Antibody variants against an Azospirillum helix-turn-helix protein

The target is a helix-turn-helix domain-containing protein from Azospirillum, possibly one domain of it. Its site combines a helical stretch with neighbouring strands and a short loop. All structures and binding outcomes here are computed predictions, not measurements.

Target sequence: MGDSANGRGGKPHGEALADDMLEGAEQIGAFMGLKPRQVYHLQDKLPVFQIGAKLFARKSTIVRWIAEQEGRAAQ

Starting antibody Fv: VH: QVQLVQSGAEMKKPGASVKVSCKASGYTFTDYRMHWVRQAPGQGLEWMGWISPYNGNTNYAQKFQDWVTMTRDTSINTAYMELRLRSDDTAVYYCARLIPPDSDDDDEDWGQGTLVTVSS VL: DIQMTQSPSFLSASVGDRVTITCRASQGIEKYLAWYQQKPGKAPKLLIYAADKLARGVPSRFGGSGSGTEFTLTISSLQPEDFATYYCQQLNDYPLTFGPGTKVEIK

Backbone model:
């Protein structure tokens, strides 16, 4: 996926990343409207990544991924 | 109800390979990683790695990296663990849906185990 | 790799006794710790997850506590069916290592 569509160049350094990171299934689930169990059930399908065995995701990546799913369905 | 049913016991020589199967039922096979854990006779449990049935990705413990291959066939909900055997690989091999890290979830299931005996 | 140790390795106890088993991790693992019971010839059975949460169907005499590097499994009143080997497992970082086990036998 190309990076030109994300807001990387338009946000302050550090602040955008710090505000944008979710740690663990509880935080990811709260952001997406999913229970922690659902996040784990779907982890190989969701735009999440691991550091060690712990789950992480960026809010901006999730939003972009959802938009891609919606755009694909519209076409 | 979830079931993980493994293939039967195997007797092998060092240098041969074994391929243990694990057929899953009672849940959506592609939603959960499948872990493999072994236990030598009279000894403790040793985590070998996992496979994602969704995309085929694997994560192997370093000890097994060049010796094990984990695969799956989503058309029959079956995971496989293939191991190139050495004389100290006699063990019971389990497939399992382990609890995810950072979990508030107690869904965990184990296969019945497959004894692989390596005799020289 | 995160090394897990357990103490004691072996424990002789009577029905009705309070039993405590300790698990120690070589580095912090927060609450990413599970406890298992295993009887001979059987697959391990999950008892405790997330260090202190009781798995479905597990009797309330089992309890877990701890965080970071030190964890305990407690059986408040040992029953005949509790004579087994107990393992901890850390789930913080790969490989998902198990402790060496604690065998609980009848006195």
């Amino acid at each position: 996926m190309g990076d030109s569509a994300n807001g990387r160049g338009g946000k302050p350094h550090g602040e955008a990343l710090a505000d944008d990171m979710l740690e663990g299934a509880e935080q990811i689930g709260a952001f997406m409207g999913l229970k922690p169990r659902q996040v784990y059930h779907l982890q190989d399908k969701l735009p999440v990544f691991q550091i060690g065995a712990k789950l992480f995701a960026r809010k901006s990546t999730i939003v972009r991924w959802i938009a891609e799913q919606e755009g694909r369905a519209a076409q | 109800q979830v079931q993980l049913v493994q293939s039967g016991a195997e007797m092998k020589k060092p240098g041969a390979s074994v391929k243990v199967s694990c057929k899953a039922s009672g849940y959506t096979f592609t939603d959960y990683r499948m872990h493999w854990v072994r236990q030598a006779p009279g000894q403790g449990l040793e985590w070998m790695g996992w496979i994602s049935p969704y995309n085929g990705n694997t994560n192997y413990a370093q000890k097994f990296q060049d010796w094990v291959t984990m695969t799956r066939d989503t058309s029959i909900n079956t995971a496989y663990m293939e191991l190139r055997l050495r004389s100290d690989d006699t063990a019971v091999y389990y497939c399992a849906r382990l609890i995810p890290p950072d979990s508030d979830d107690d869904d965990e299931d184990w296969g019945q185990g497959t004894l692989v005996t390596v005799s020289s | 790799d995160i090394q897990m140790t357990q103490s004691p390795s072996f424990l002789s106890a009577s029905v009705g006794d309070r039993v405590t088993i300790t698990c120690r991790a070589s580095q912090g693992i927060e609450k990413y710790l599970a406890w298992y019971q295993q009887k001979p010839g059987k697959a391990p059975k999950l008892l405790i997850y997330a260090a202190d949460k009781l798995a479905r169907g597990v009797p309330s005499r089992f309890g877990g506590s701890g965080s970071g590097t030190e964890f305990t499994l407690t059986i408040s009143s040992l029953q005949p069916e509790d004579f087994a080997t107990y393992y901890c497992q850390q789930l913080n970082d790969y490989p998902l290592t198990f402790g060496p086990g604690t065998k609980v036998e009848i006195k």

Numbering is sequential along each chain. Antibody residues are labelled heavy or light, and unlabelled residues belong to the target. Initially, the heavy chain faces the helical residues R37 and Y40 to K45, while the light chain meets Q50 to K54.

The first mutant combines I to V at heavy position 99 with N to H at light position 92, and is predicted to bind more tightly than the start. Neither heavy side chain, in CDR-H3, touches the target consistently. In CDR-L3, light H92 keeps the backbone hydrogen bond to A53 and adds packing against K54, while heavy P101 loses contact with A53. The added packing may help, but neither replacement is tested alone. Both are carried forward.

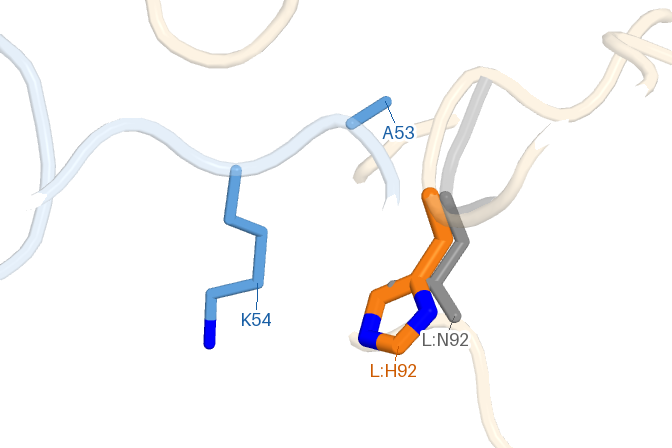
Light N to H at position 92 beside A53 and K54, with the old side chain gray, the new one orange and target residues blue. Each close-up shows one of several predicted models, with close polar atoms joined by dashes; the text counts only contacts that most of the models share.

Replacing Y with N at light position 32, in CDR-L1, underperforms the best design so far in silico. The tyrosine lies against K54, and the mutant has no reliable pose. A small amide probably cannot replace the broad surface that a ring offers to lysine.

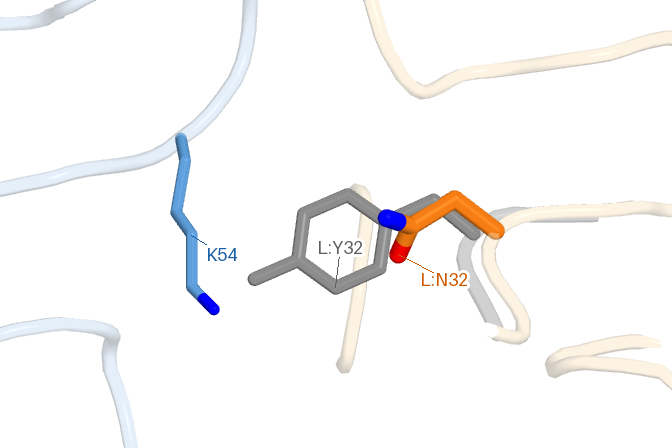
Light Y to N at position 32, with K54.

With Y to K at light position 32, predicted binding is weaker. The placement of the antibody is uncertain, but exchanging the ring for a positive charge beside K54 plausibly costs packing and adds repulsion.

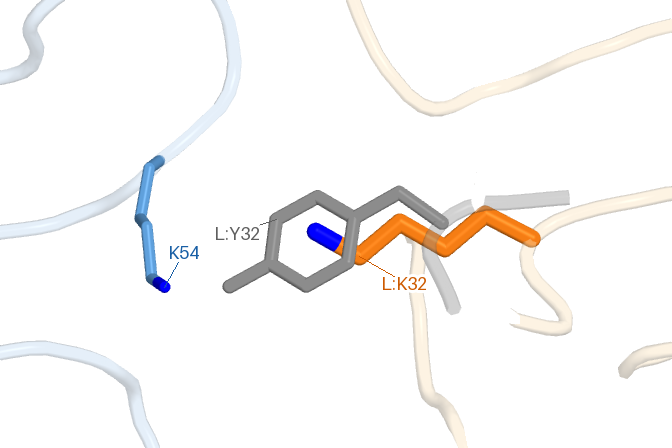
Light Y to K at position 32, with K54.

The next mutant pairs N to Y at heavy position 55 with Y to W at light position 32, and its predicted affinity is much lower. Heavy N55, in CDR-H2, only grazes D44, while light Y32 rests on K54. Both replacements add bulk and could crowd the interface, but without a dependable pose the cause remains open.

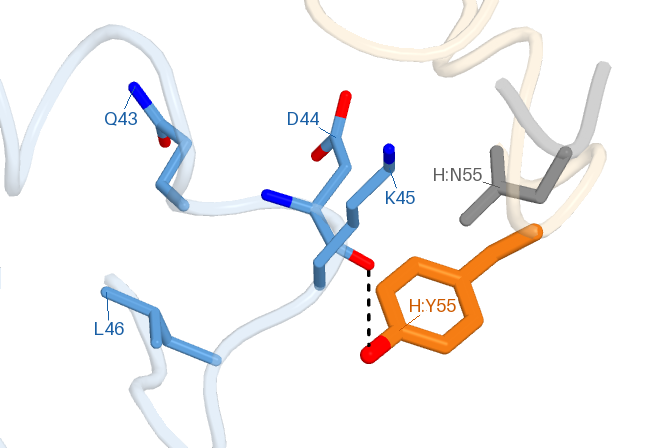
Heavy N to Y at position 55, with Q43, D44, K45 and L46.

Changing Y to G at heavy position 32, in CDR-H1, is predicted to improve binding greatly. The tyrosine packs against H41 and hydrogen bonds to it, whereas the glycine forms a backbone-to-backbone hydrogen bond with that residue. Heavy T30 gains a hydrogen bond to K45 and heavy R97 to H41, while heavy P101 and heavy D102 lose theirs to Y40. Removing the ring seems to let the loop settle closer to the helix. This mutant becomes the best design so far.

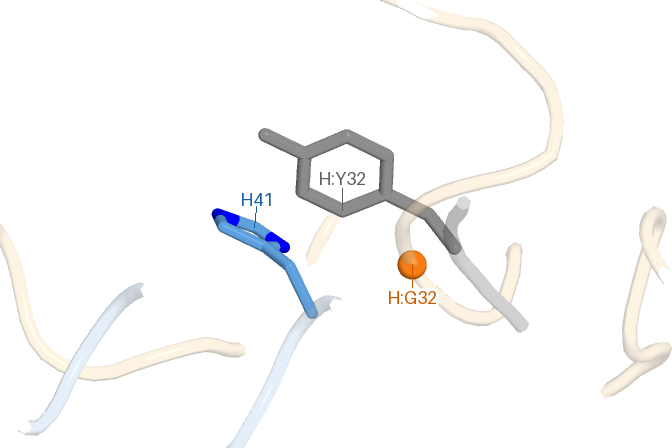
Heavy Y to G at position 32, with H41.

Together, D to V at heavy position 31 and D to T at heavy position 105 are predicted to impair binding. Heavy V31 trades a salt bridge with K45 for packing on H41 and L42. Heavy T105, in CDR-H3, lies against R37 as the aspartate does. Removing negative charge near these basic residues may be the cost, although the replacements cannot be separated.

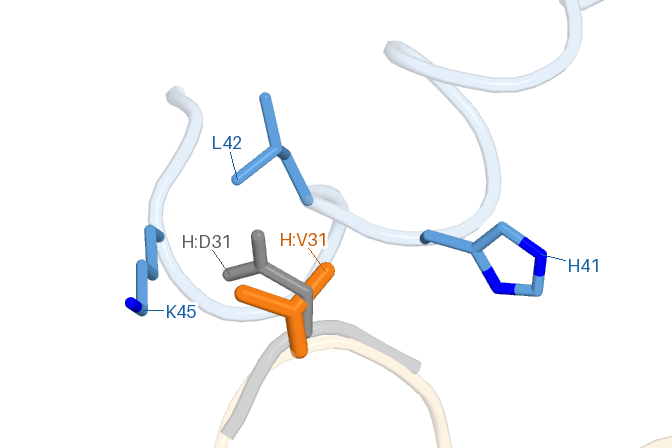
Heavy D to V at position 31, with H41, L42 and K45.

A mutant with R to Q at heavy position 33, in CDR-H1, is predicted to bind more weakly. The arginine packs on Q43, hydrogen bonds to Q43 and Q50, and forms a salt bridge with D44. Glutamine retains only hydrogen bonding to Q43, and light H92 loses its packing on K54. Both the reach and the charge of arginine appear to matter.

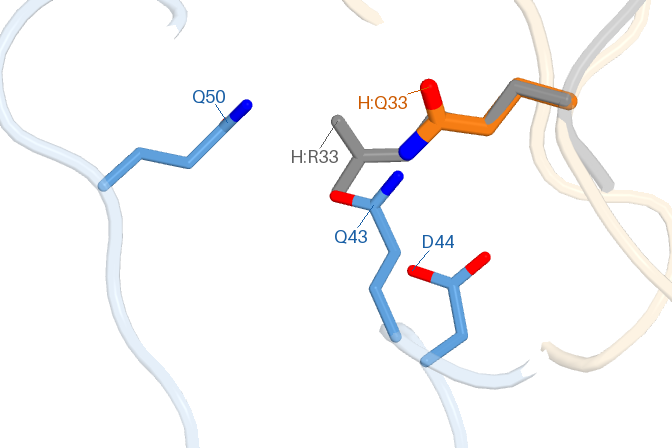
Heavy R to Q at position 33, with Q43, D44 and Q50.

Combining Y to K at light position 32 with H to F at light position 92 gives lower predicted affinity. Light K32 puts a like charge near K54. Light F92 preserves the backbone bond to A53, but neither new residue packs on K54. The lysine already underperforms alone in an earlier design, so the phenylalanine's own effect is unclear.

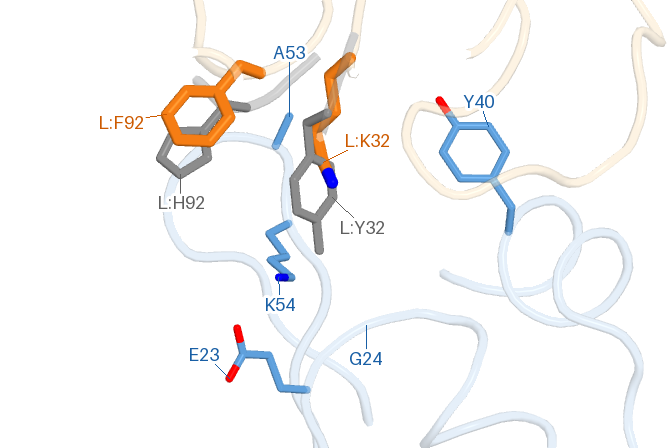
Light H to F at position 92 and Y to K at position 32, with Y40, A53 and K54 among the target residues drawn.

With D to Q at heavy position 31 and Y to E at heavy position 54, predicted binding is essentially unchanged. Heavy Q31 packs on H41 in place of the K45 salt bridge, and heavy E54, in CDR-H2, lies against D44 and K45 as the tyrosine does. The hydrogen bonds from heavy T30 to K45 and heavy R97 to H41 disappear. Meanwhile, heavy D102 gains packing on Y40, and heavy D104 packs on R37 and hydrogen bonds to its backbone. These shifts may offset each other. Neither replacement is kept.

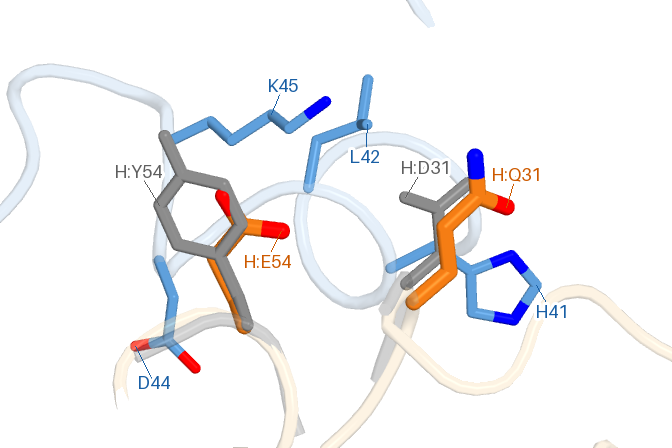
Heavy D to Q at position 31 and Y to E at position 54, with H41, L42, D44 and K45.

Replacing R with P at heavy position 33 is predicted to impair binding severely. No credible pose emerges. Proline cannot supply the arginine's side-chain bonds to Q43, D44 and Q50, and its rigid backbone may distort the loop beside heavy G32.

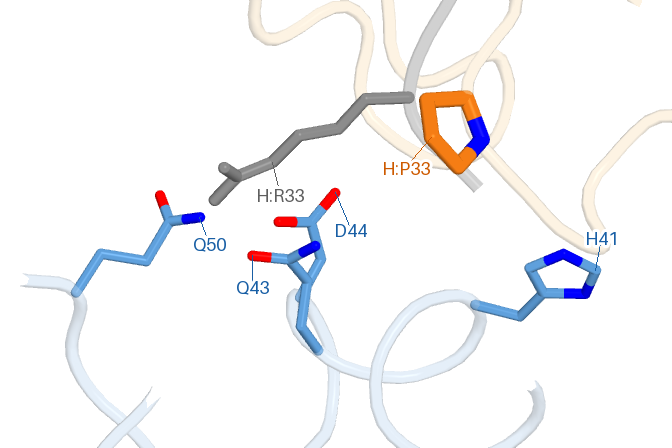
Heavy R to P at position 33, with H41, Q43, D44 and Q50.

For S to F at heavy position 52, in CDR-H2, predicted binding is far weaker. The serine hydrogen bonds to D44, and the mutant cannot be placed with confidence. Phenylalanine lacks the hydroxyl and is probably too large for this polar spot.

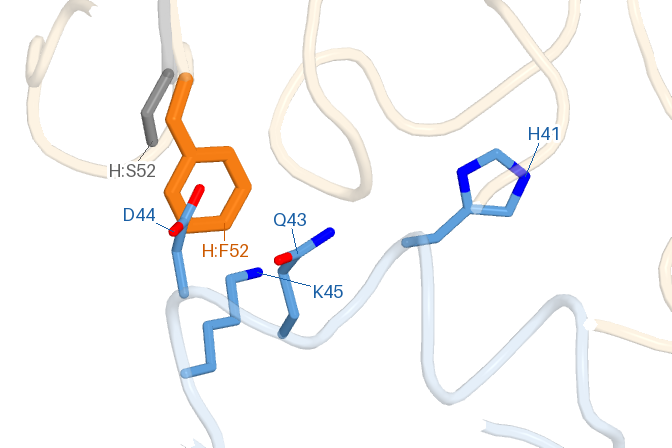
Heavy S to F at position 52, laid onto the earlier design's pose, with H41, Q43, D44 and K45.

The mutant with D to Y at heavy position 31 and D to W at heavy position 104 underperforms in silico. Heavy Y31 packs on H41 and L42, and heavy W104 rests on R37, whereas the aspartate it replaces only brushes K35. The salt bridge from heavy D31 and the hydrogen bond from heavy T30 to K45 are both lost. The added aromatic contact apparently does not compensate, though neither replacement is isolated.

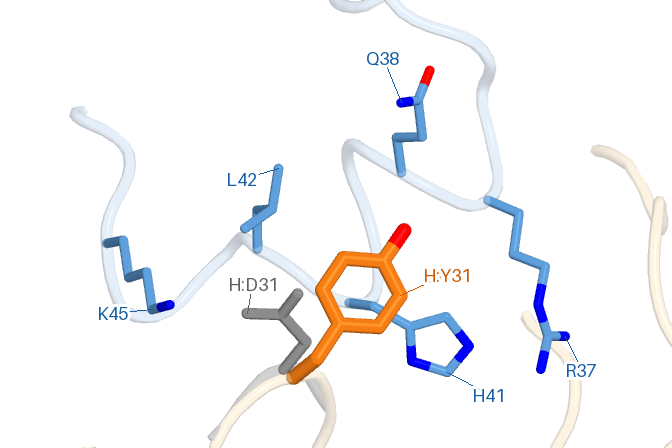
Heavy D to Y at position 31, with R37, Q38, H41, L42 and K45.

Changing Y to E at light position 94, in CDR-L3, lowers predicted affinity. The tyrosine hydrogen bonds to Q50 and covers Q50, G52 and A53. Glutamate makes only glancing contact with Q50 and A53, and light H92 loses its packing on K54. This uncharged patch seems to suit a flat ring better than a carboxylate.

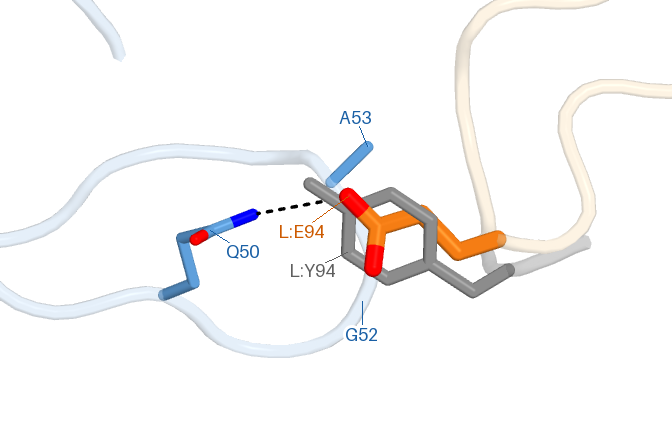
Light Y to E at position 94, with Q50, G52 and A53.

A mutant carrying Y to F at heavy position 54 and Y to V at light position 32 is predicted to bind more weakly. Heavy F54 maintains the packing on D44 and K45, while light V32 has no lasting contact with K54 or any other target residue. The light replacement is the likelier cause, consistent with the other mutants there, but it is not tested alone.

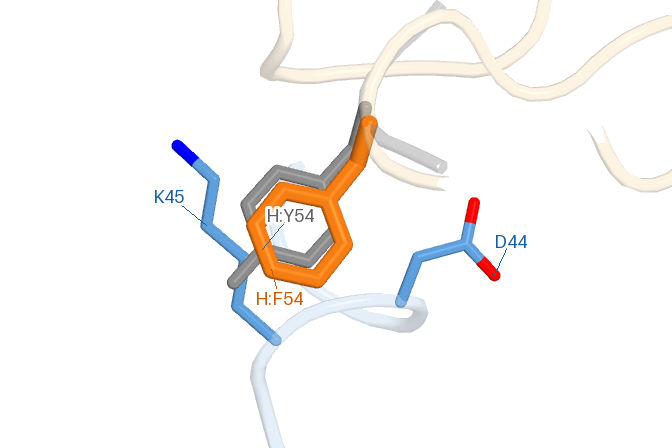
Heavy Y to F at position 54, with D44 and K45.

With G to Y at heavy position 32 and D to S at light position 93, predicted affinity is far lower. Heavy G32 bonds to the H41 backbone, light D93 only skims G52 and A53, and the mutant has no trustworthy pose. Restoring the tyrosine undoes a large predicted gain and probably explains much of the loss, while the serine's contribution is unknown.

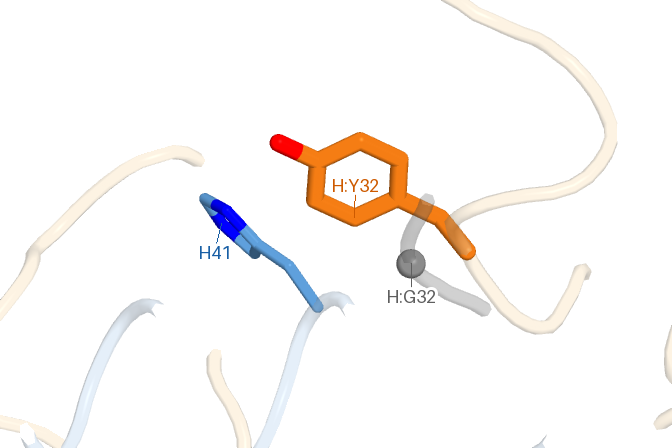
Heavy G to Y at position 32, with H41.

The best design overall carries Y to G at heavy position 32, I to V at heavy position 99 and N to H at light position 92. It is predicted to bind far more tightly than the start, with moderate confidence in its interface. In this complex, heavy V99 packs on Y40 and H41.

Final antibody Fv: VH: QVQLVQSGAEMKKPGASVKVSCKASGYTFTDGRMHWVRQAPGQGLEWMGWISPYNGNTNYAQKFQDWVTMTRDTSINTAYMELRLRSDDTAVYYCARLVPPDSDDDDEDWGQGTLVTVSS VL: DIQMTQSPSFLSASVGDRVTITCRASQGIEKYLAWYQQKPGKAPKLLIYAADKLARGVPSRFGGSGSGTEFTLTISSLQPEDFATYYCQQLHDYPLTFGPGTKVEIK

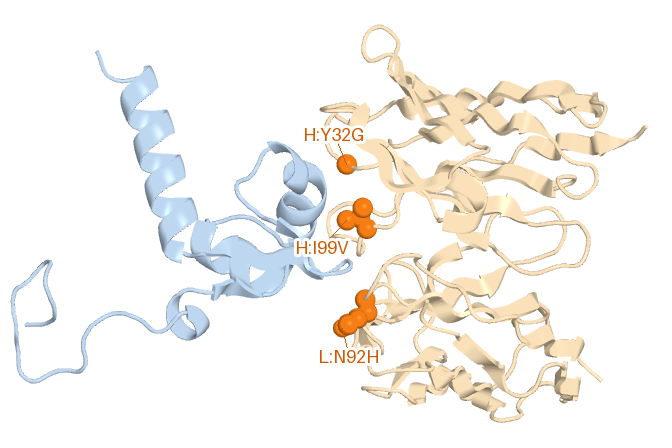
The whole final complex, with the target pale blue, the antibody pale orange and side chains that differ from the start as orange spheres.

The predictions favor glycine at heavy position 32, allowing backbone contact with H41, arginine at heavy position 33 to engage Q43, D44 and Q50, and a small hydrogen-bonding residue at heavy position 52 beside D44. On the light chain, they favor tyrosine at position 32 against K54 and at position 94 over Q50 to A53. Light H92 and heavy V99 are supported only as a pair. Aspartates near K45 and R37 are reasonable to retain, although heavy positions 31 and 54 tolerate a joint polar replacement. The predictions argue against bulk at heavy positions 32 and 52, losing the arginine at heavy position 33, positive charge beside K54, and trading either light tyrosine for a smaller or charged side chain.